# Minibinder design against the immunity repressor

Immunity repressor sequence: MRRKLQDARIAAELTQAQAGALIGKTQSHYGKVERGLIGLSADEALVLCNRLNISLADLLEIEAEPSD

Starting minibinder sequence: SALREIAEATIDRAIAAGYIEPSQRESTREFLEGVIRKIRRFGWSDRRRRRVMLVLGEQFFEAARRRGEEAARLAAQ

Predicted complex (target, then binder):
């Protein structure tokens, strides 16, 4: 489950179908992406982080800064 | 490599701006090497990996800037 992506979609008040439309995908395809069952292309990741106001690091689940 | 060049440039910029200390160079490099390893796990072309690393490098720099500005604000109290 890509939890930070899911949270960003909900915060943007979008359904999975609407978020899927941002990257030209069906609700079913997007739902699998959000559950972590299939991957994103780099272009799709960049579109989603821009449209959902989520950092690319959070979307990819990569730490953007070292822990203290 | 192109990803490592981006990481080194990011470190250099952060040190020059005073957001990280020169003594933190090696630990910061190790952290960014971890980021690079995670980027390479995606089935993306090298060009796309470079674009993603550029964005992540900017996110790292912005985070370092924010911490540096917070530290400066607290020191002025």
């Amino acid at each position: 489950m890509r939890r930070k992506l899911q949270d960003a979609r909900i915060a943007a008040e979008l359904t999975q179908a609407q978020a899927g439309a941002l990257i030209g995908k069906t609700q079913s395809h997007y739902g699998k992406v959000e559950r972590g069952l299939i991957g994103l292309s780099a272009d799709e990741a960049l579109v989603l982080c821009n449209r959902l106001n989520i950092s690319l690091a959070d979307l990819l689940e990569i730490e953007a800064e070292p822990s203290d | 490599s192109a990803l490592r060049e981006i990481a080194e440039a990011t470190i250099d910029r952060a040190i020059a701006a005073g957001y990280i200390e020169p003594s933190q160079r090696e630990s910061t490099r190790e952290f960014l090497e971890g980021v690079i390893r995670k980027i390479r796990r995606f089935g993306w072309s090298d060009r796309r990996r470079r674009r993603v690393m550029l964005v992540l490098g900017e996110q790292f720099f912005e985070a370092a800037r924010r911490r540096g500005e917070e530290a400066a604000r607290l020191a002025a109290q």

Every structure and binding outcome described here is computed rather than measured.

## Binder helix 3 and the loop before it

Swapping in Q59K is predicted to make a far weaker binder than the starting design. Binder Q59, on helix 3, rests against target S55 and hydrogen bonds to the backbone of target A57. The variant cannot be placed reliably on the target, but lysine may be a poor partner for that backbone.

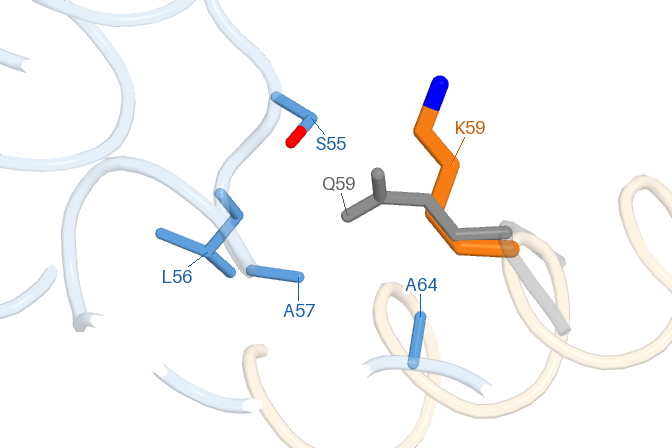
Q59K beside target S55, L56, A57 and A64, with the old side chain gray, the new one orange and target residues blue. Only one of the repeated predictions is pictured each time, with dashes for its possible hydrogen bonds; only those that persist from model to model count as bonds in the text.

With V55Y, modelled binding moves downward. Binder V55, also on helix 3, makes a hydrophobic contact with target L56. The variant's binding position is uncertain, so crowding by the larger tyrosine is only a possible explanation.

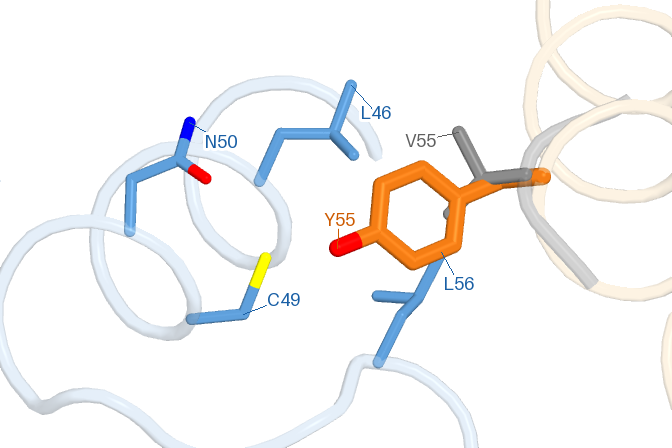
V55Y beside target L46, C49, N50 and L56.

R48E leaves the binder's predicted hold on the target far tighter. Binder R48, on helix 3, touches target A42 and forms a salt bridge with target D43. Glutamate gives up the bridge but stays against A42 and hydrogen bonds to its backbone. Target A42 begins a helix, where exposed backbone NH groups would be expected to welcome a carboxylate. This variant becomes the working design.

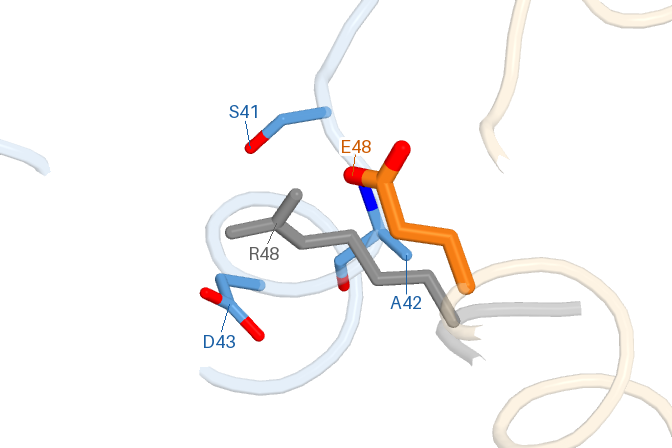
R48E beside target S41, A42 and D43.

Computationally, the binder carrying F42R/E48W binds far less favorably than the working design. The edits remove both the loop phenylalanine that lies against target L60 and the carboxylate that bonds to target A42. No dependable bound arrangement emerges, and either edit or both could be responsible.

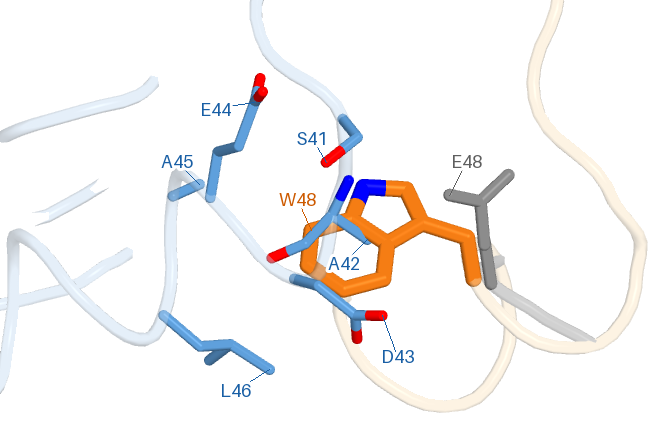
E48W near target S41, A42, D43 and L46, with the variant laid onto the earlier design's pose.

## Helices 2 and 3, from target S55 to the tail

Introducing A63R is expected to weaken binding. Binder A63, on helix 3, only grazes E65 in the target's C-terminal tail. Arginine contacts target A64 and E65 and hydrogen bonds to the A64 backbone. However, binder Q59 loses its bond to target A57 and binder F60 leaves target P66, which may outweigh the gains.

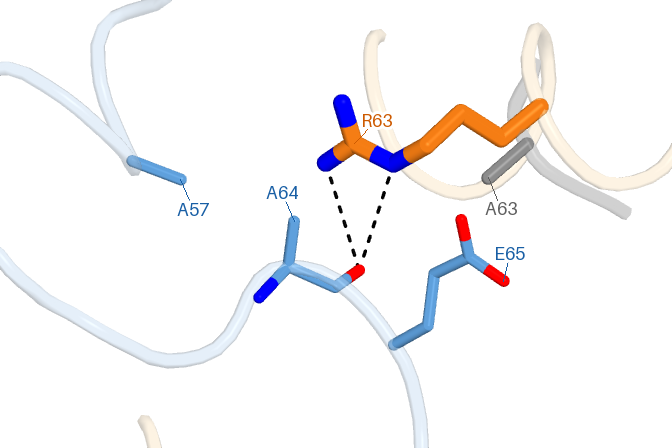
A63R beside target A57, A64 and E65.

After F60Y/R67F, predicted binding drops steeply. Tyrosine keeps the contact between binder position 60 and target P66, while phenylalanine at 67 loses the salt bridge to target E65 and finds no lasting partner. Binder F31 also loses target P66, and binder E48 its backbone bond to target A42. The cost cannot be assigned to either helix 3 edit alone.

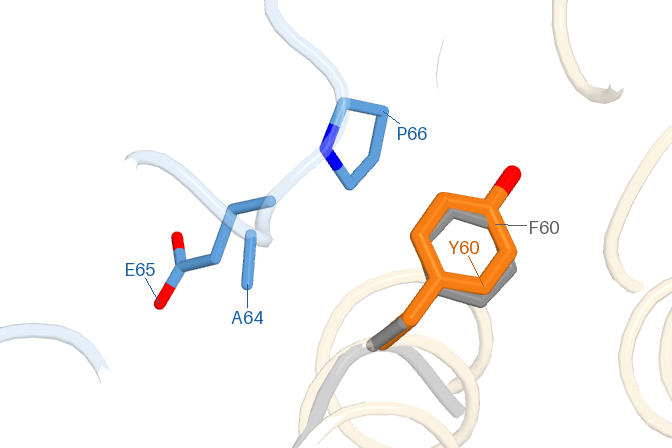
F60Y beside target A64, E65 and P66.

E33N leaves the modelled hold about as it was. Neither side chain at this helix 2 position engages the target consistently, which probably explains the indifference. The working design keeps E33.

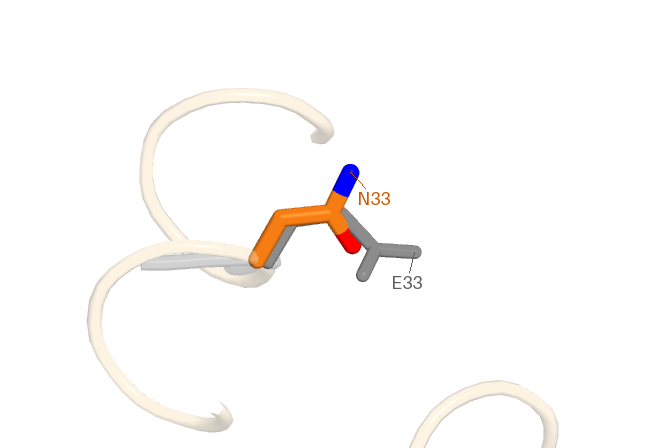
E33N, with no target residue close enough to be drawn.

The binder carrying Q59E is computed to bind more favorably than the working design. Binder Q59 here hydrogen bonds to target S55 and to the backbone of target L56 and A57. Glutamate keeps the backbone bonds and sits against target S55 and L56. This is another helix start, so a preference for negative charge would explain both this gain and the loss with lysine. Q59E joins R48E in the working design.

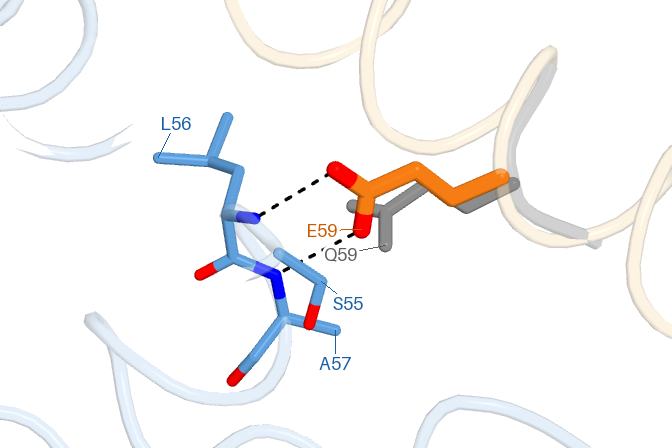
Q59E beside target S55, L56 and A57.

## The C-terminal part of helix 3 and the target's tail

Swapping in F60V gives a weaker binder in the prediction. The ring of binder F60 lies against target P66, whereas valine merely brushes target A64. Aromatic faces pair well with proline rings, and valine is probably too short to substitute.

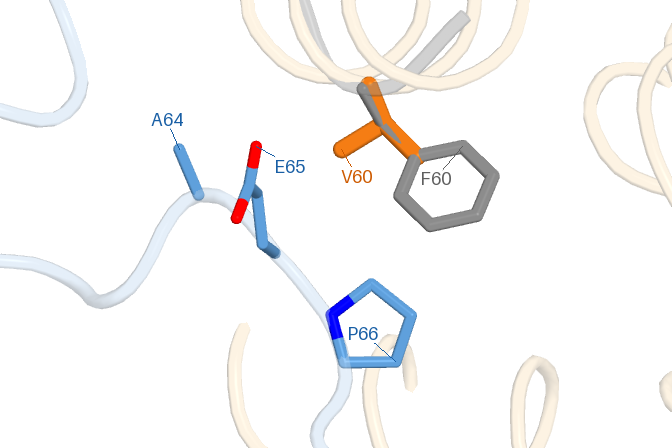
F60V beside target A64, E65 and P66.

With A63R, now in a binder carrying E59, modelled binding moves neither clearly up nor down. Arginine replaces a faint contact with target E65 by packing against target A64, while binder F60 again loses target P66. The gain and loss may cancel, and the edit is not kept.

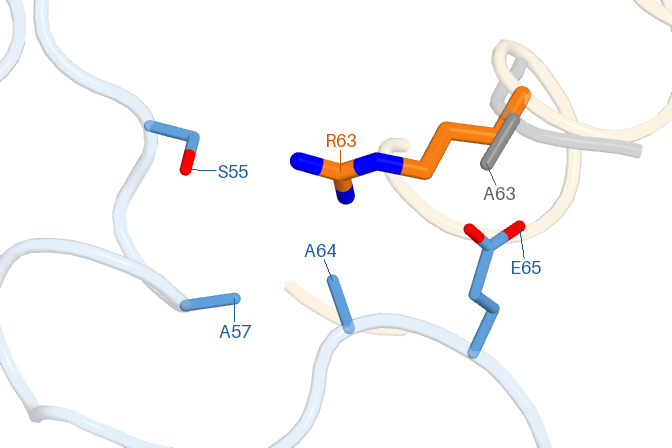
A63R beside target S55, A57, A64 and E65.

F61I leaves the predicted hold essentially unchanged. Although next to binder F60, position 61 makes no persistent target contact as either phenylalanine or isoleucine. The working design keeps F61.

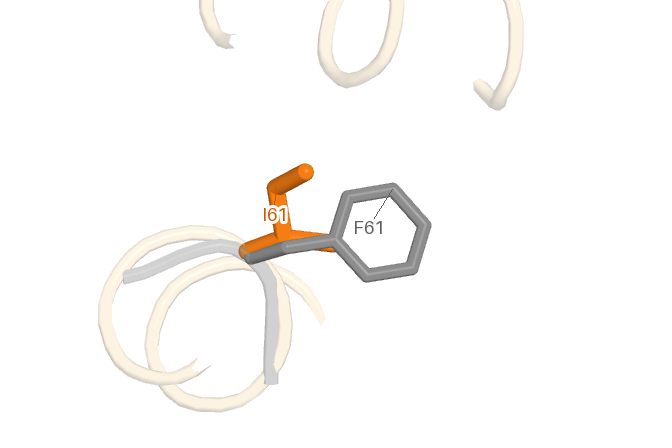
F61I, with no target residue near enough to be shown.

Computationally, the F60V/A63R variant binds less favorably than the working design. Valine gives up target P66 and only skims target E65, while arginine leaves E65 for a salt bridge with target D68. Binder K38 gains a backbone hydrogen bond to target E61, and binder L56 reaches target I62. These additions apparently fail to replace the ring, consistent with F60V alone.

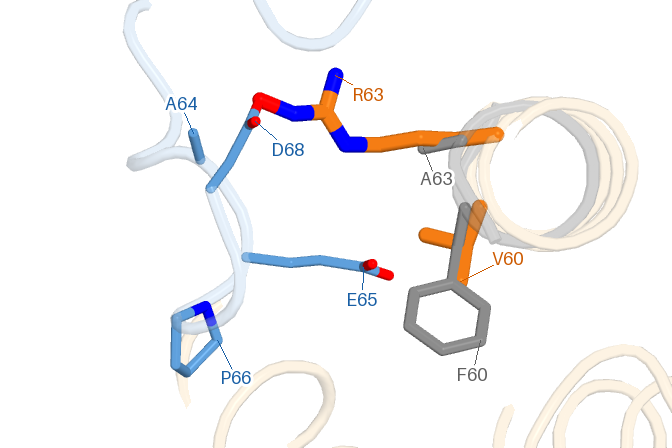
F60V/A63R beside target A64, E65, P66 and D68.

Putting in A63I is predicted to give about an equally good binder. Isoleucine settles against target A64 and E65, where alanine hardly reaches E65. Extra hydrophobic contact seems to bring little along this acidic stretch, and the edit is not carried forward.

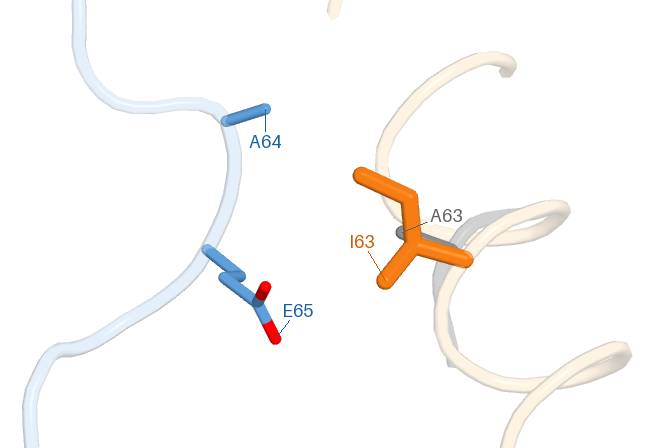
A63I beside target A64 and E65.

## Helices 2 and 3 along target L60 to P66

After K38W, computed binding falls sharply. Binder K38, on helix 2, lies against target I62. Tryptophan keeps that contact and adds a hydrogen bond to the backbone of target L60, so the contacts do not explain the result. Added bulk or lost positive charge near the acidic tail may contribute.

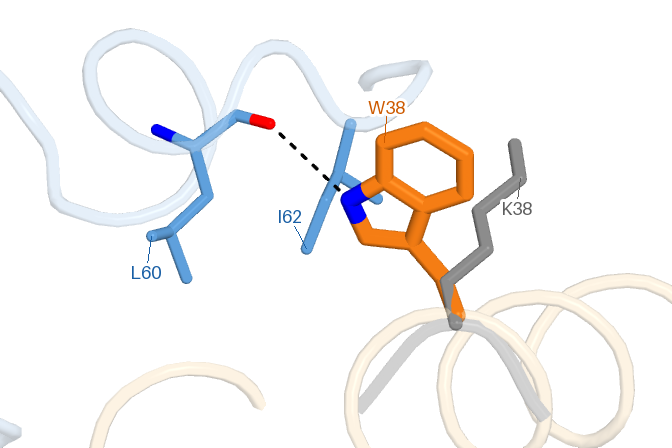
K38W beside target L60 and I62.

F60L loosens the predicted hold. Like valine, leucine loses target P66 and makes only a glancing contact with target A64. Since the larger aliphatic side chain also falls short, the reach or flat face of phenylalanine seems to matter beyond its hydrophobicity.

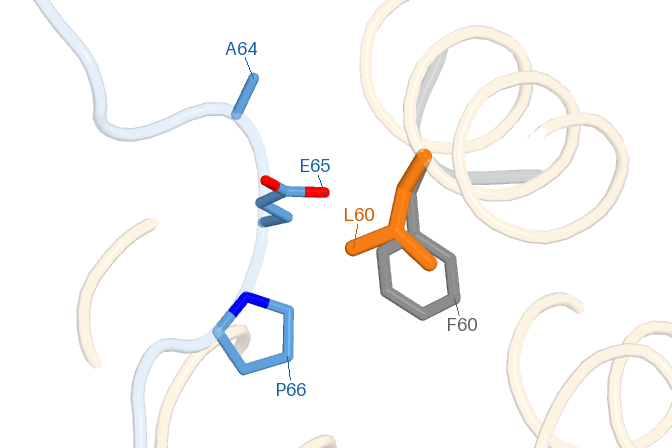
F60L beside target A64, E65 and P66.

The binder carrying F31Y/A63R is modelled to bind more favorably than the working design. Binder F31, on helix 2, lies along target E63 through P66. Tyrosine keeps target A64 and E65 and hydrogen bonds to the backbone of target E63. Binder R63 contacts target A64 and turns alanine's faint touch on target E65 into a salt bridge. Binder F60 shifts from target P66 to E65, binder R67 adds packing against that same glutamate, and binder L56 reaches target I62.

A63R alone makes little difference to this working design, so the gain appears to need F31Y, whether acting by itself or with the arginine. Both edits are kept.

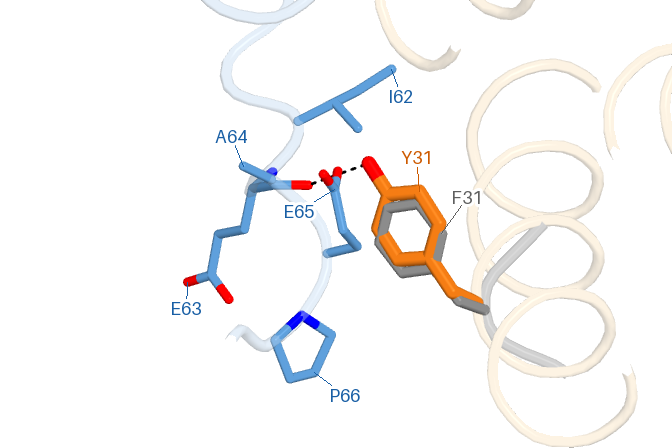
F31Y beside target I62, E63, A64, E65 and P66.

## The whole interface

The best design overall carries F31Y/R48E/Q59E/A63R. Its interface is modelled with confidence, and it is predicted to bind far better than the starting design.

Final sequence: SALREIAEATIDRAIAAGYIEPSQRESTREYLEGVIRKIRRFGWSDRERRRVMLVLGEEFFERARRRGEEAARLAAQ

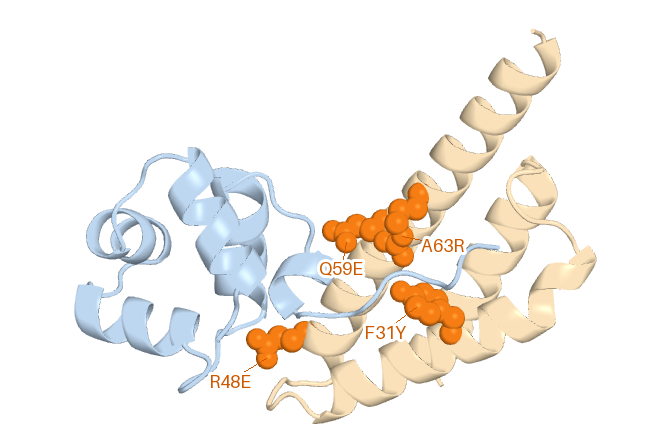
The final complex, with the target pale blue, the binder pale orange and side chains that differ from the start as orange spheres.

The predictions favor glutamate at binder positions 48 and 59, bonding to the backbone where target helices begin, at A42 and at L56 and A57. Around these anchors, binder V35, F42, W44, V52, V55 and L56 cover a hydrophobic surface that includes target L46, L56, L60 and I62, and binder R51 pairs with target D43. Most of these supporting positions are not varied here.

Along the target's tail, the predictions favor phenylalanine at binder position 60 and tyrosine at 31, together with arginines at 63 and 67 that pair with target E65. Edits at binder positions 33 and 61, which lack steady target contacts, matter little. In the binder, the predictions argue against lysine at 59, tyrosine at 55, tryptophan at 38, valine or leucine at 60, and the combinations F42R/E48W and F60Y/R67F.